The target is an Arm DNA-binding domain-containing protein from Bacteroidota, possibly a single domain of it. Its binding site spans a β-strand, nearby loops and a helix, and the binder is a nanobody. All structures and binding effects here are model predictions, and experiments might show otherwise.

Target sequence: MRRKKGFEYGEGKYYLTIKSSPNNITLYRESKGSAVQAYFRYKGVGKDVEWQGQWNGKEFVDSQEPRHVPEMA

Starting nanobody: EVQLVESGGGLVQPGGSLTLSCAASGSVSNIALMAWYRQAPGKKRELVAGIFDDGKTFYMDSVKGRFTISRDNAKNSVYLQMNSLRAEDTAVYYCAAEVLRNNVLYDYWGQGTLVTVSS

This is the structural model for those sequences.
């Protein structure tokens, strides 16, 4: 595991991107359920949100976009 | 870092009212969202209401029409006016903030304030 030096993707965490001008915004959560709720919350207020998935230290996995809001968080 | 301090919890009868307050301090220049969550014993924490920095609000269905969230950006504070309280509203209420820093939204949480609705 590489050491963090400022913001880097954290292993095991779930990431979203909010497409925004002038820069895209990163949002992450510790659990999938919490991340899915955030995904739909920001989409619900009109934001353009991209699901990235879970960072495993090397790449995003579990990157299939959520289809439905679970009651999991 | 951002610190959040809740206040205003207490014991109230059904049908009563309370106002919760949350003050943010520290690196507070870019708070994109302030929100209230609650957690009743044995239940998952749930989002109650939120207010964005542009004033847009959202509420869970069971509190719509009874609870009102408001925000004072000059004081970096958020308020939850709770009216027509019911036993089901009994919970620890947590203030949360999403703060934008270097194009990342970070979550910060308060320690909670207890609201008990009981006869």
């Amino acid at each position: 595991m590489r050491r963090k030096k400022g913001f880097e993707y954290g292993e095991g965490k779930y990431y979203l991107t909010i497409k925004s001008s002038p820069n895209n915004i990163t949002l992450y959560r510790e659990s999938k359920g919490s991340a899915v709720q955030a995904y739909f919350r920001y989409k619900g207020v009109g934001k353009d949100v991209e699901w990235q998935g879970q960072w495993n230290g090397k790449e995003f996995v579990d990157s299939q976009e959520p289809r439905h809001v679970p009651e999991m968080a | 870092e951002v610190q959040l301090v809740e206040s205003g919890g207490g014991l109230v009868q059904p049908g009563g009212s309370l106002t919760l307050s949350c003050a943010a301090s520290g690196s507070v220049s870019n708070i994109a969202l302030m929100a209230w969550y609650r957690q009743a014993p044995g239940k998952k924490r749930e989002l109650v209401a939120g207010i964005f920095d542009d004033g847009k609000t959202f509420y869970m269905d069971s509190v719509k029409g009874r609870f009102t969230i408001s925000r004072d950006n000059a004081k970096n504070s958020v308020y939850l006016q709770m009216n027509s309280l019911r036993a089901e509203d009994t919970a620890v209420y947590y203030c949360a903030a999403e703060v934008l820093r270097n194009n990342v939204l970070y979550d910060y949480w308060g320690q909670g304030t207890l609201v008990t609705v009981s006869s």

Numbering runs sequentially along each chain, without an antibody scheme. Every mutation is in the binder, and each design is built on and compared with the current lead, initially the starting nanobody.

What happens with Phe58→Thr and Val104→Tyr, given that Phe58 in CDR2 rests against target Arg41, and Val104 in CDR3 against target Phe7 and Tyr28? The pair is a predicted loss. No reliable pose emerges, so lost packing at 58 and crowding at 104 are only possibilities.

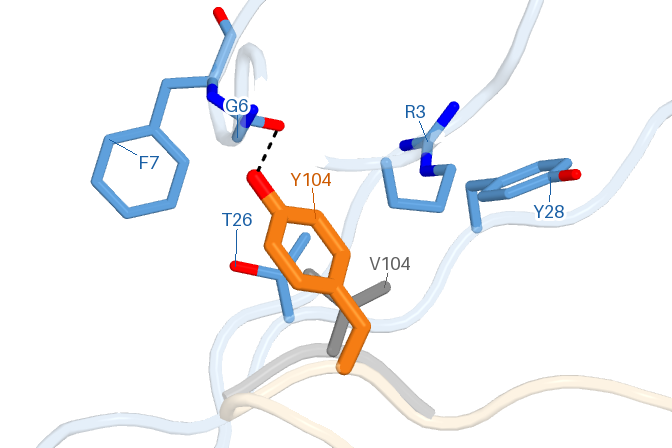
Val104→Tyr is shown with the old side chain gray, the new one orange and target residues, including Phe7 and Tyr28, blue. In every panel, a dashed line is a polar contact in that particular model; a bond that most other predictions lack is treated as absent in the text.

How does Phe58→Ala fare with Leu105→Phe? Phe58 meets target Arg41, while Leu105 in CDR3 touches target Ile25 and Leu27 and shares a backbone hydrogen bond with Thr26. This design is expected to be a much weaker binder, and its placement is uncertain. A rigid ring may disturb the backbone pairing, though alanine could contribute too.

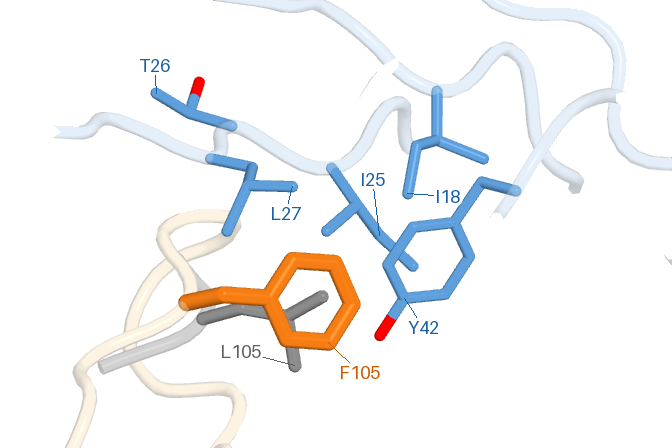
Leu105→Phe is overlaid on the lead's pose near target Ile25, Thr26 and Leu27.

What follows from Met34→Arg and Asp107→Gln, when Met34 in CDR1 has no steady target contact and Asp107 in CDR3 forms a salt bridge with target Arg29? The pair is computed to be favorable and becomes the current lead. Arg34 makes no lasting contact and Gln107 only grazes Arg29, so the contacts do not explain the gain.

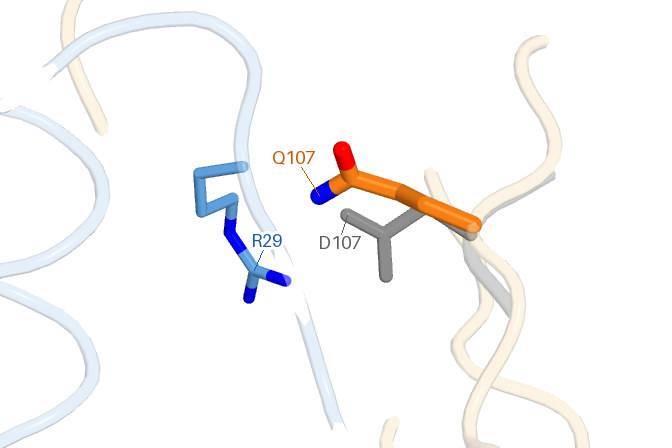
Asp107→Gln appears beside target Arg29.

What does Val104→Pro do where valine lies against target Phe7 and Tyr28? It brings a large predicted loss, with no dependable pose. Binder residues 103 and 105 both hydrogen-bond to the backbone of target Thr26, and a proline between them probably distorts that strand-like stretch.

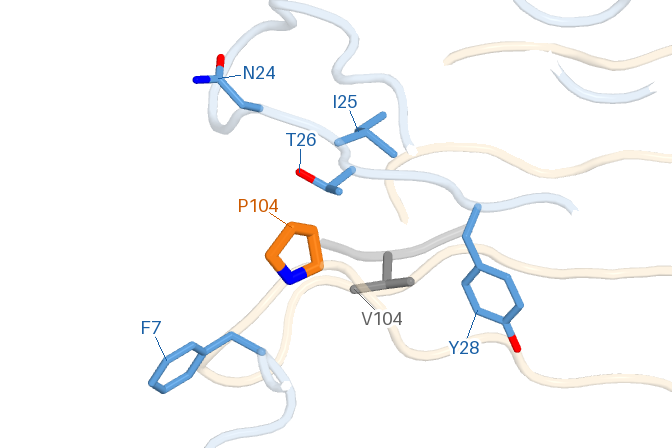
Val104→Pro appears near target Phe7, Thr26 and Tyr28.

What about Asp54→Ser, at a CDR2 position with no steady target contact? The design is predicted to bind more tightly and becomes the current lead. Serine finds no regular partner either, so the cause may be indirect, perhaps loop shape or the removal of a negative charge.

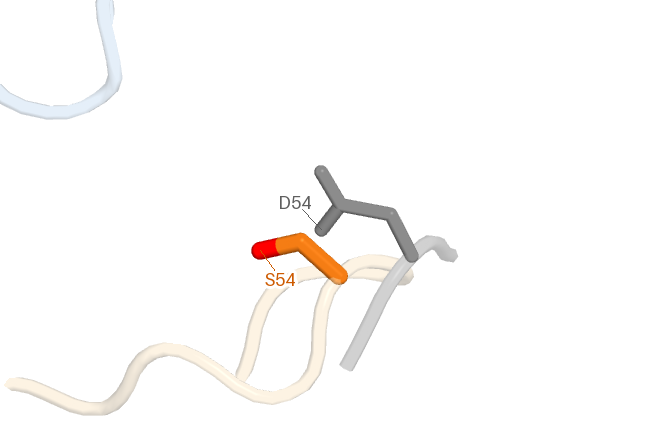
Asp54→Ser is shown with no target residue close enough to draw.

How do Val104→Thr and Gln107→Ser combine, when Val104 now touches target Phe7, Thr26 and Tyr28, and Gln107 brushes target Arg29? They are computed to be unfavorable. Ser107 still brushes Arg29, but Thr104 keeps only Thr26 and Tyr28, and binder Glu98 stops packing against target Tyr42. A hydroxyl may suit Phe7 less than a methyl does, although the two mutations are not separated.

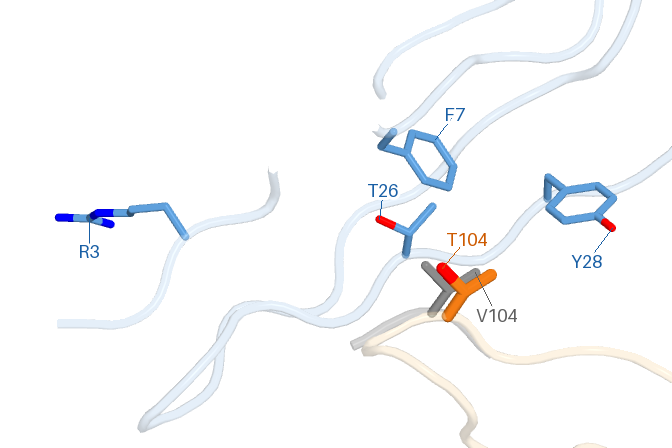
Val104→Thr is drawn with target Phe7, Thr26 and Tyr28.

What comes of Phe52→Gln with Val104→Tyr? Phe52 in CDR2 covers Arg41, Tyr42 and Val45 on the target helix, while Val104 meets target Phe7, Thr26 and Tyr28. The design is predicted to bind far more weakly and cannot be placed reliably. Polar glutamine plausibly gives up hydrophobic packing, while tyrosine may be too bulky.

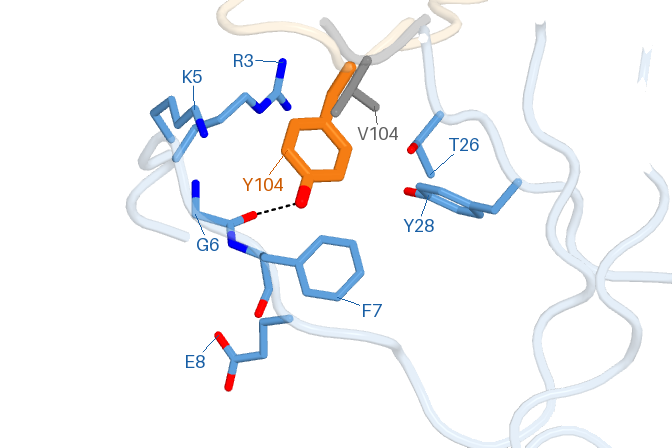
Val104→Tyr is shown among target residues including Phe7, Thr26 and Tyr28.

And Val104→Asp alone, replacing the same valine against target Phe7, Thr26 and Tyr28? The predicted loss is large, and no convincing pose remains. A carboxylate would likely shed water against these aromatic rings with little compensation.

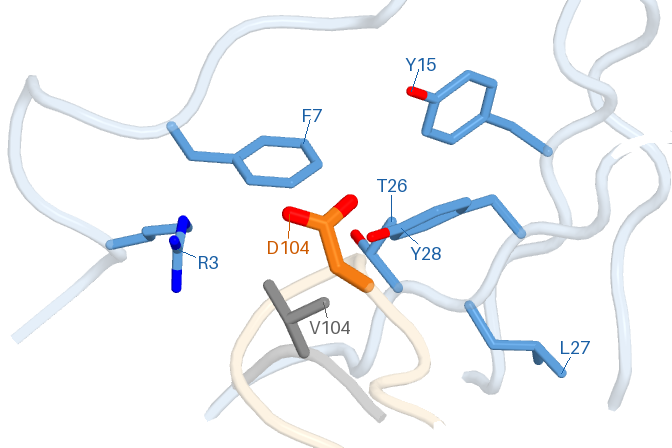
Val104→Asp is overlaid on the lead's pose near target Phe7, Thr26 and Tyr28.

What is the effect of Lys56→Tyr in CDR2, where lysine leans on target Val45? Predicted binding is essentially unchanged, and the lead keeps lysine. Tyrosine also reaches Val45, though binder Glu98 loses its packing with target Tyr42. Either a ring or lysine's hydrocarbon stem seems adequate here.

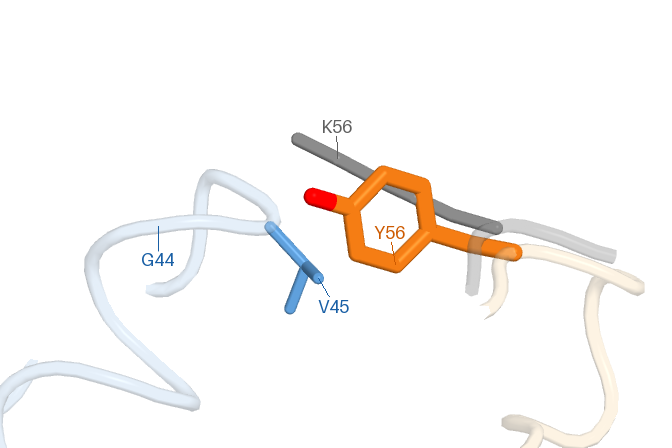
Lys56→Tyr appears beside target Gly44 and Val45.

How does Phe58→Gly fare, given that the ring lies along target Arg41? This design is expected to be a weaker binder. Glycine holds no steady contact, which suggests that a side chain against Arg41 is useful, though added backbone flexibility could also matter.

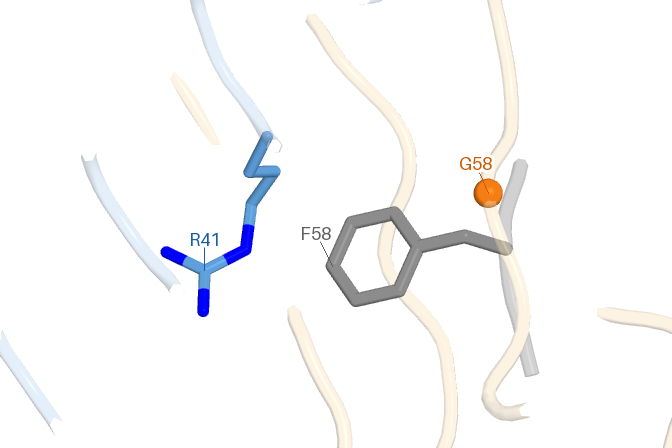
Phe58→Gly is drawn with target Arg41.

What does Val104→Leu do at the contact with target Phe7, Thr26 and Tyr28? It is computed to be unfavorable. Leucine keeps Phe7 and Thr26 but loses Tyr28, as does binder Tyr106, and binder Glu98 no longer packs against target Tyr42. Hydrophobicity alone seems insufficient, since the longer side chain apparently unsettles its neighbors.

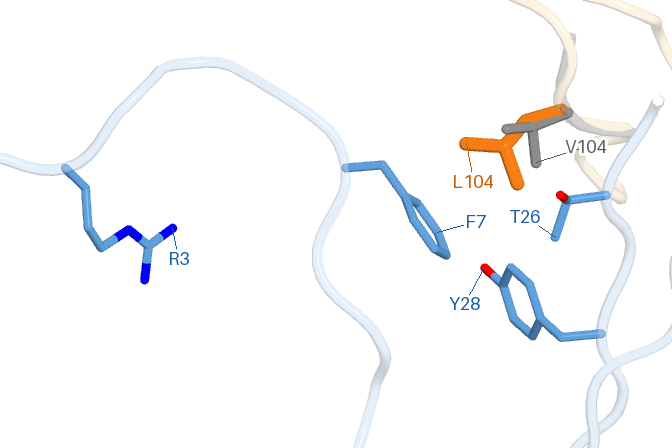
Val104→Leu appears near target Phe7, Thr26 and Tyr28.

What happens with Phe58→Leu and Glu98→Asp? Phe58 touches target Arg41, while Glu98 in CDR3 forms a salt bridge with target Arg29 and both hydrogen-bonds to and packs against target Tyr42. The result is a predicted gain, and both mutations join the current lead. Leu58 retains Arg41, and Asp98 keeps both polar links without the packing. Binder Leu33 now touches Tyr42, and binder Tyr37 hydrogen-bonds to Arg41. Smaller side chains may let the helix settle closer, but neither mutation can be credited alone.

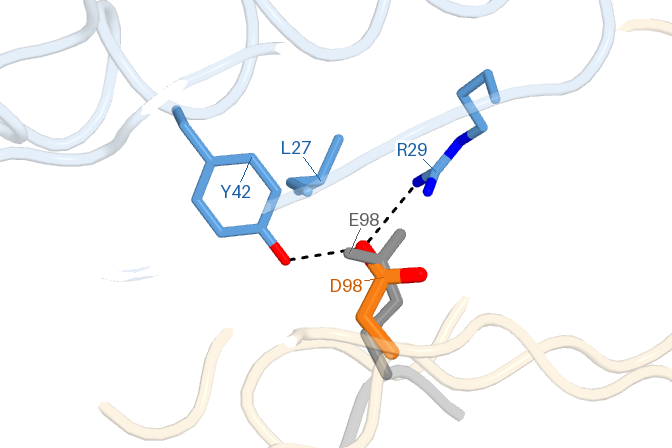
Glu98→Asp is drawn with target Leu27, Arg29 and Tyr42.

How about Phe52→Leu with Val104→Ser, when Phe52 covers target Arg41, Tyr42 and Val45, and Val104 meets target Phe7 and Tyr28? The design is expected to be a far weaker binder, with no trustworthy pose. Shrinking both side chains probably strips nonpolar surface from two patches at once.

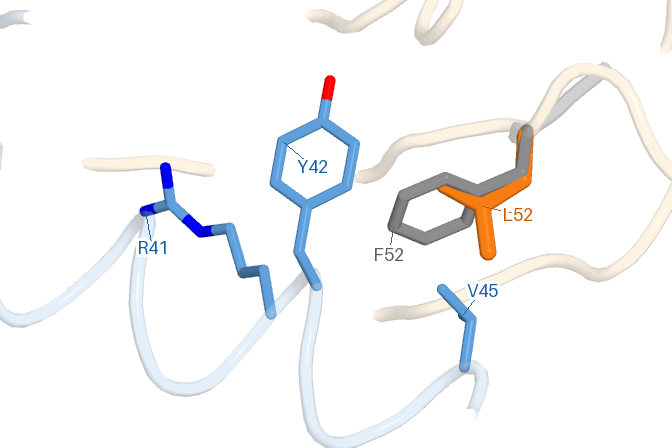
Phe52→Leu is overlaid on the lead's pose near target Arg41, Tyr42 and Val45.

What follows from Asp98→Tyr and Tyr106→Met in CDR3, where Asp98 links to target Arg29 and Tyr42, and Tyr106 rests on target Tyr28? The pair is computed to be strongly unfavorable, and the binding geometry is unresolved. Tyrosine cannot supply the salt bridge and methionine lacks an aromatic face, so either could be responsible.

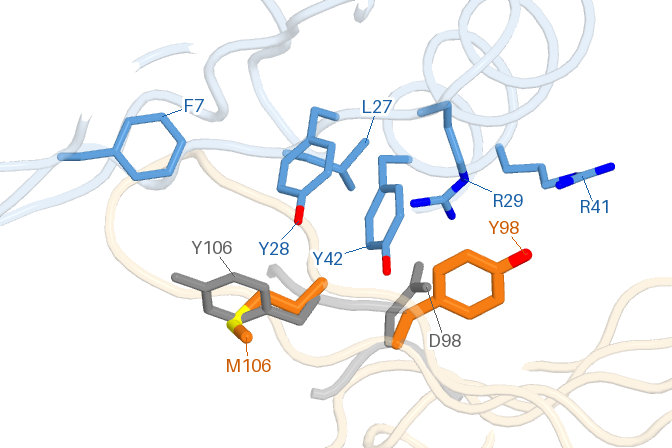
Asp98→Tyr and Tyr106→Met are overlaid on the lead's pose near target Tyr28, Arg29 and Tyr42.

What about Arg101→Ile, at a CDR3 position with no steady target contact? Computed binding stays about level, and arginine remains in the lead. Isoleucine does not engage the target either, consistent with a position outside the interface.

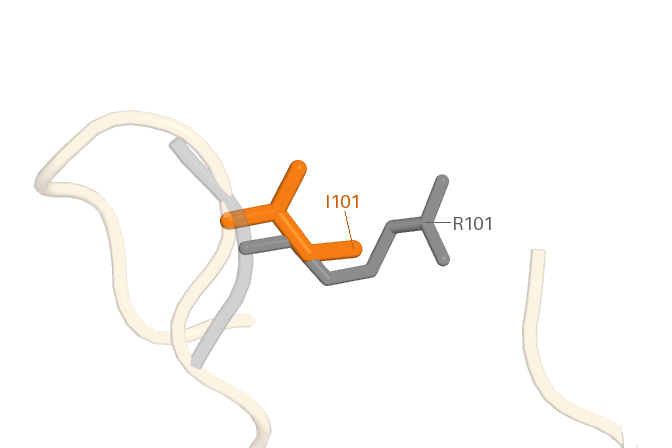
Arg101→Ile is shown with no target residue near enough to draw.

How do Phe52→Val and Asp98→Phe combine, given Phe52's contacts with target Arg41, Tyr42 and Val45, and Asp98's polar links to target Arg29 and Tyr42? They give a large predicted loss, and the complex cannot be modelled with confidence. Valine may cover too little of the helix, while phenylalanine can make neither polar link.

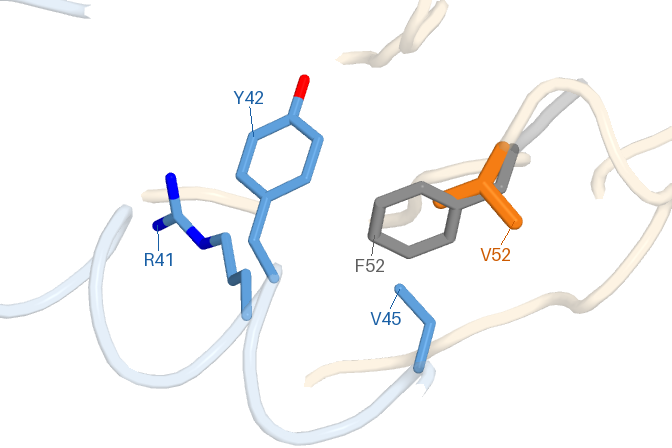
Phe52→Val is superimposed on the lead's pose beside target Arg41, Tyr42 and Val45.

What if Phe52→Val comes with Asn103→Met? Phe52 covers the same helical patch, while Asn103 in CDR3 touches target Asn23 and pairs backbone to backbone with Thr26. The design is predicted to bind much more weakly. The pose shifts, bringing Val52 to target Gly44 and Met103 to target Ile25 and Lys47, without its backbone bond. Binder Leu47 moves from target Arg41 to Gln37, and binder Leu33 and Tyr37 lose their helix contacts. The new contacts appear to be poor substitutes.

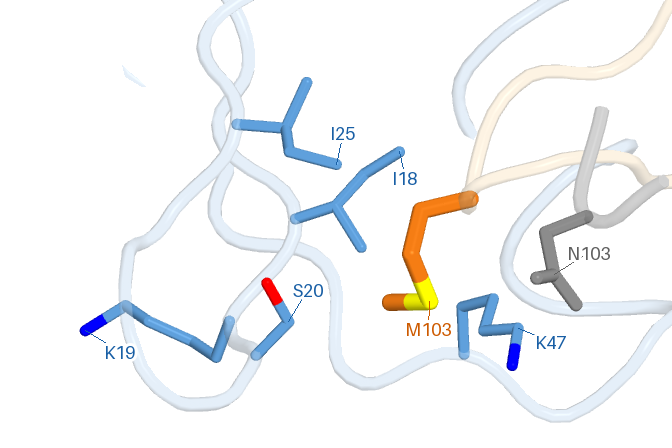
Asn103→Met appears near target Ile25 and Lys47, with the old binder laid onto the new pose.

What does Gln107→Glu do, now that glutamine lies against target Arg29? Predicted binding is about the same, so the lead keeps glutamine. Glutamate preserves the packing and adds a salt bridge, whose benefit may be offset by the cost of drawing the charges out of water.

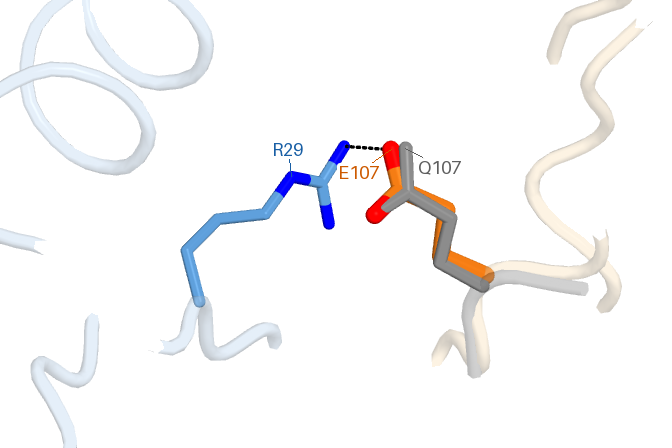
Gln107→Glu is drawn with target Arg29.

How does Phe52→Gln fare with Asn103→Phe, when Phe52 meets target Arg41, Tyr42 and Val45, and Asn103 meets target Asn23 and the Thr26 backbone? The pair is computed to be highly unfavorable and yields no credible pose. Glutamine may loosen the helix contact while the new ring hinders strand pairing, but their shares are unknown.

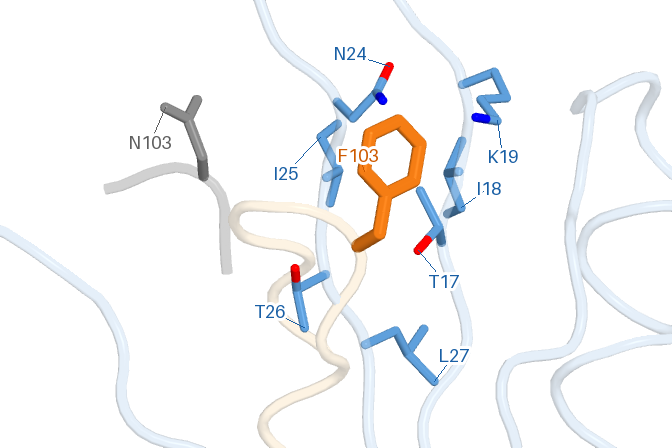
Asn103→Phe is overlaid on the lead's pose near target Asn24, Ile25 and Thr26.

The best design overall carries Met34→Arg, Asp54→Ser, Phe58→Leu, Glu98→Asp and Asp107→Gln. Its interface is modelled with confidence, and it is expected to be a much stronger binder than the start.

Final nanobody: EVQLVESGGGLVQPGGSLTLSCAASGSVSNIALRAWYRQAPGKKRELVAGIFDSGKTLYMDSVKGRFTISRDNAKNSVYLQMNSLRAEDTAVYYCAADVLRNNVLYQYWGQGTLVTVSS

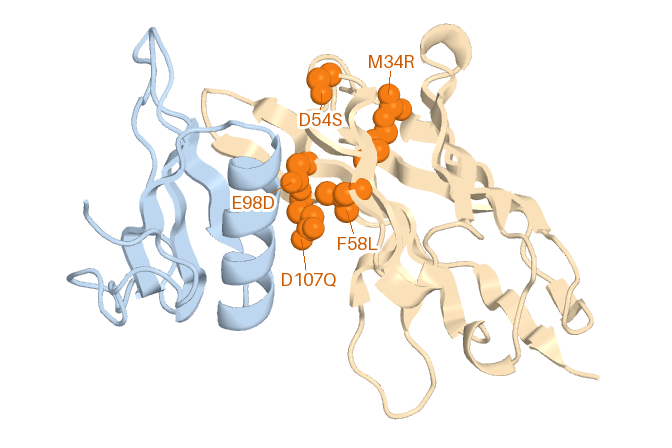
The final complex shows the target in pale blue and the binder in pale orange, with side chains that differ from the start as orange spheres.

The predictions favor a binder that engages both strand and helix. Along the strand, binder Asn103 and Leu105 pair with the backbone of target Thr26, while binder Leu100, Leu105 and Tyr106 cover target Ile25, Leu27 and Tyr28. Position 104 is best served by compact, nonpolar valine, as proline, aspartate and leucine each bring a predicted loss on their own.

At the helix, the predictions favor aromatic Phe52 on the binder, a hydrophobic residue such as leucine at 58, and a short acid at 98 linking target Tyr42 and the strand's Arg29. They argue against glycine at 58, smaller or polar residues at 52, aromatics at 98, and extra bulk at 103 or 105, although all but the first rest on paired mutations. Serine is preferred to aspartate at 54, positions 56 and 101 tolerate the substitutions tried, and a salt bridge from 107 offers no clear predicted advantage.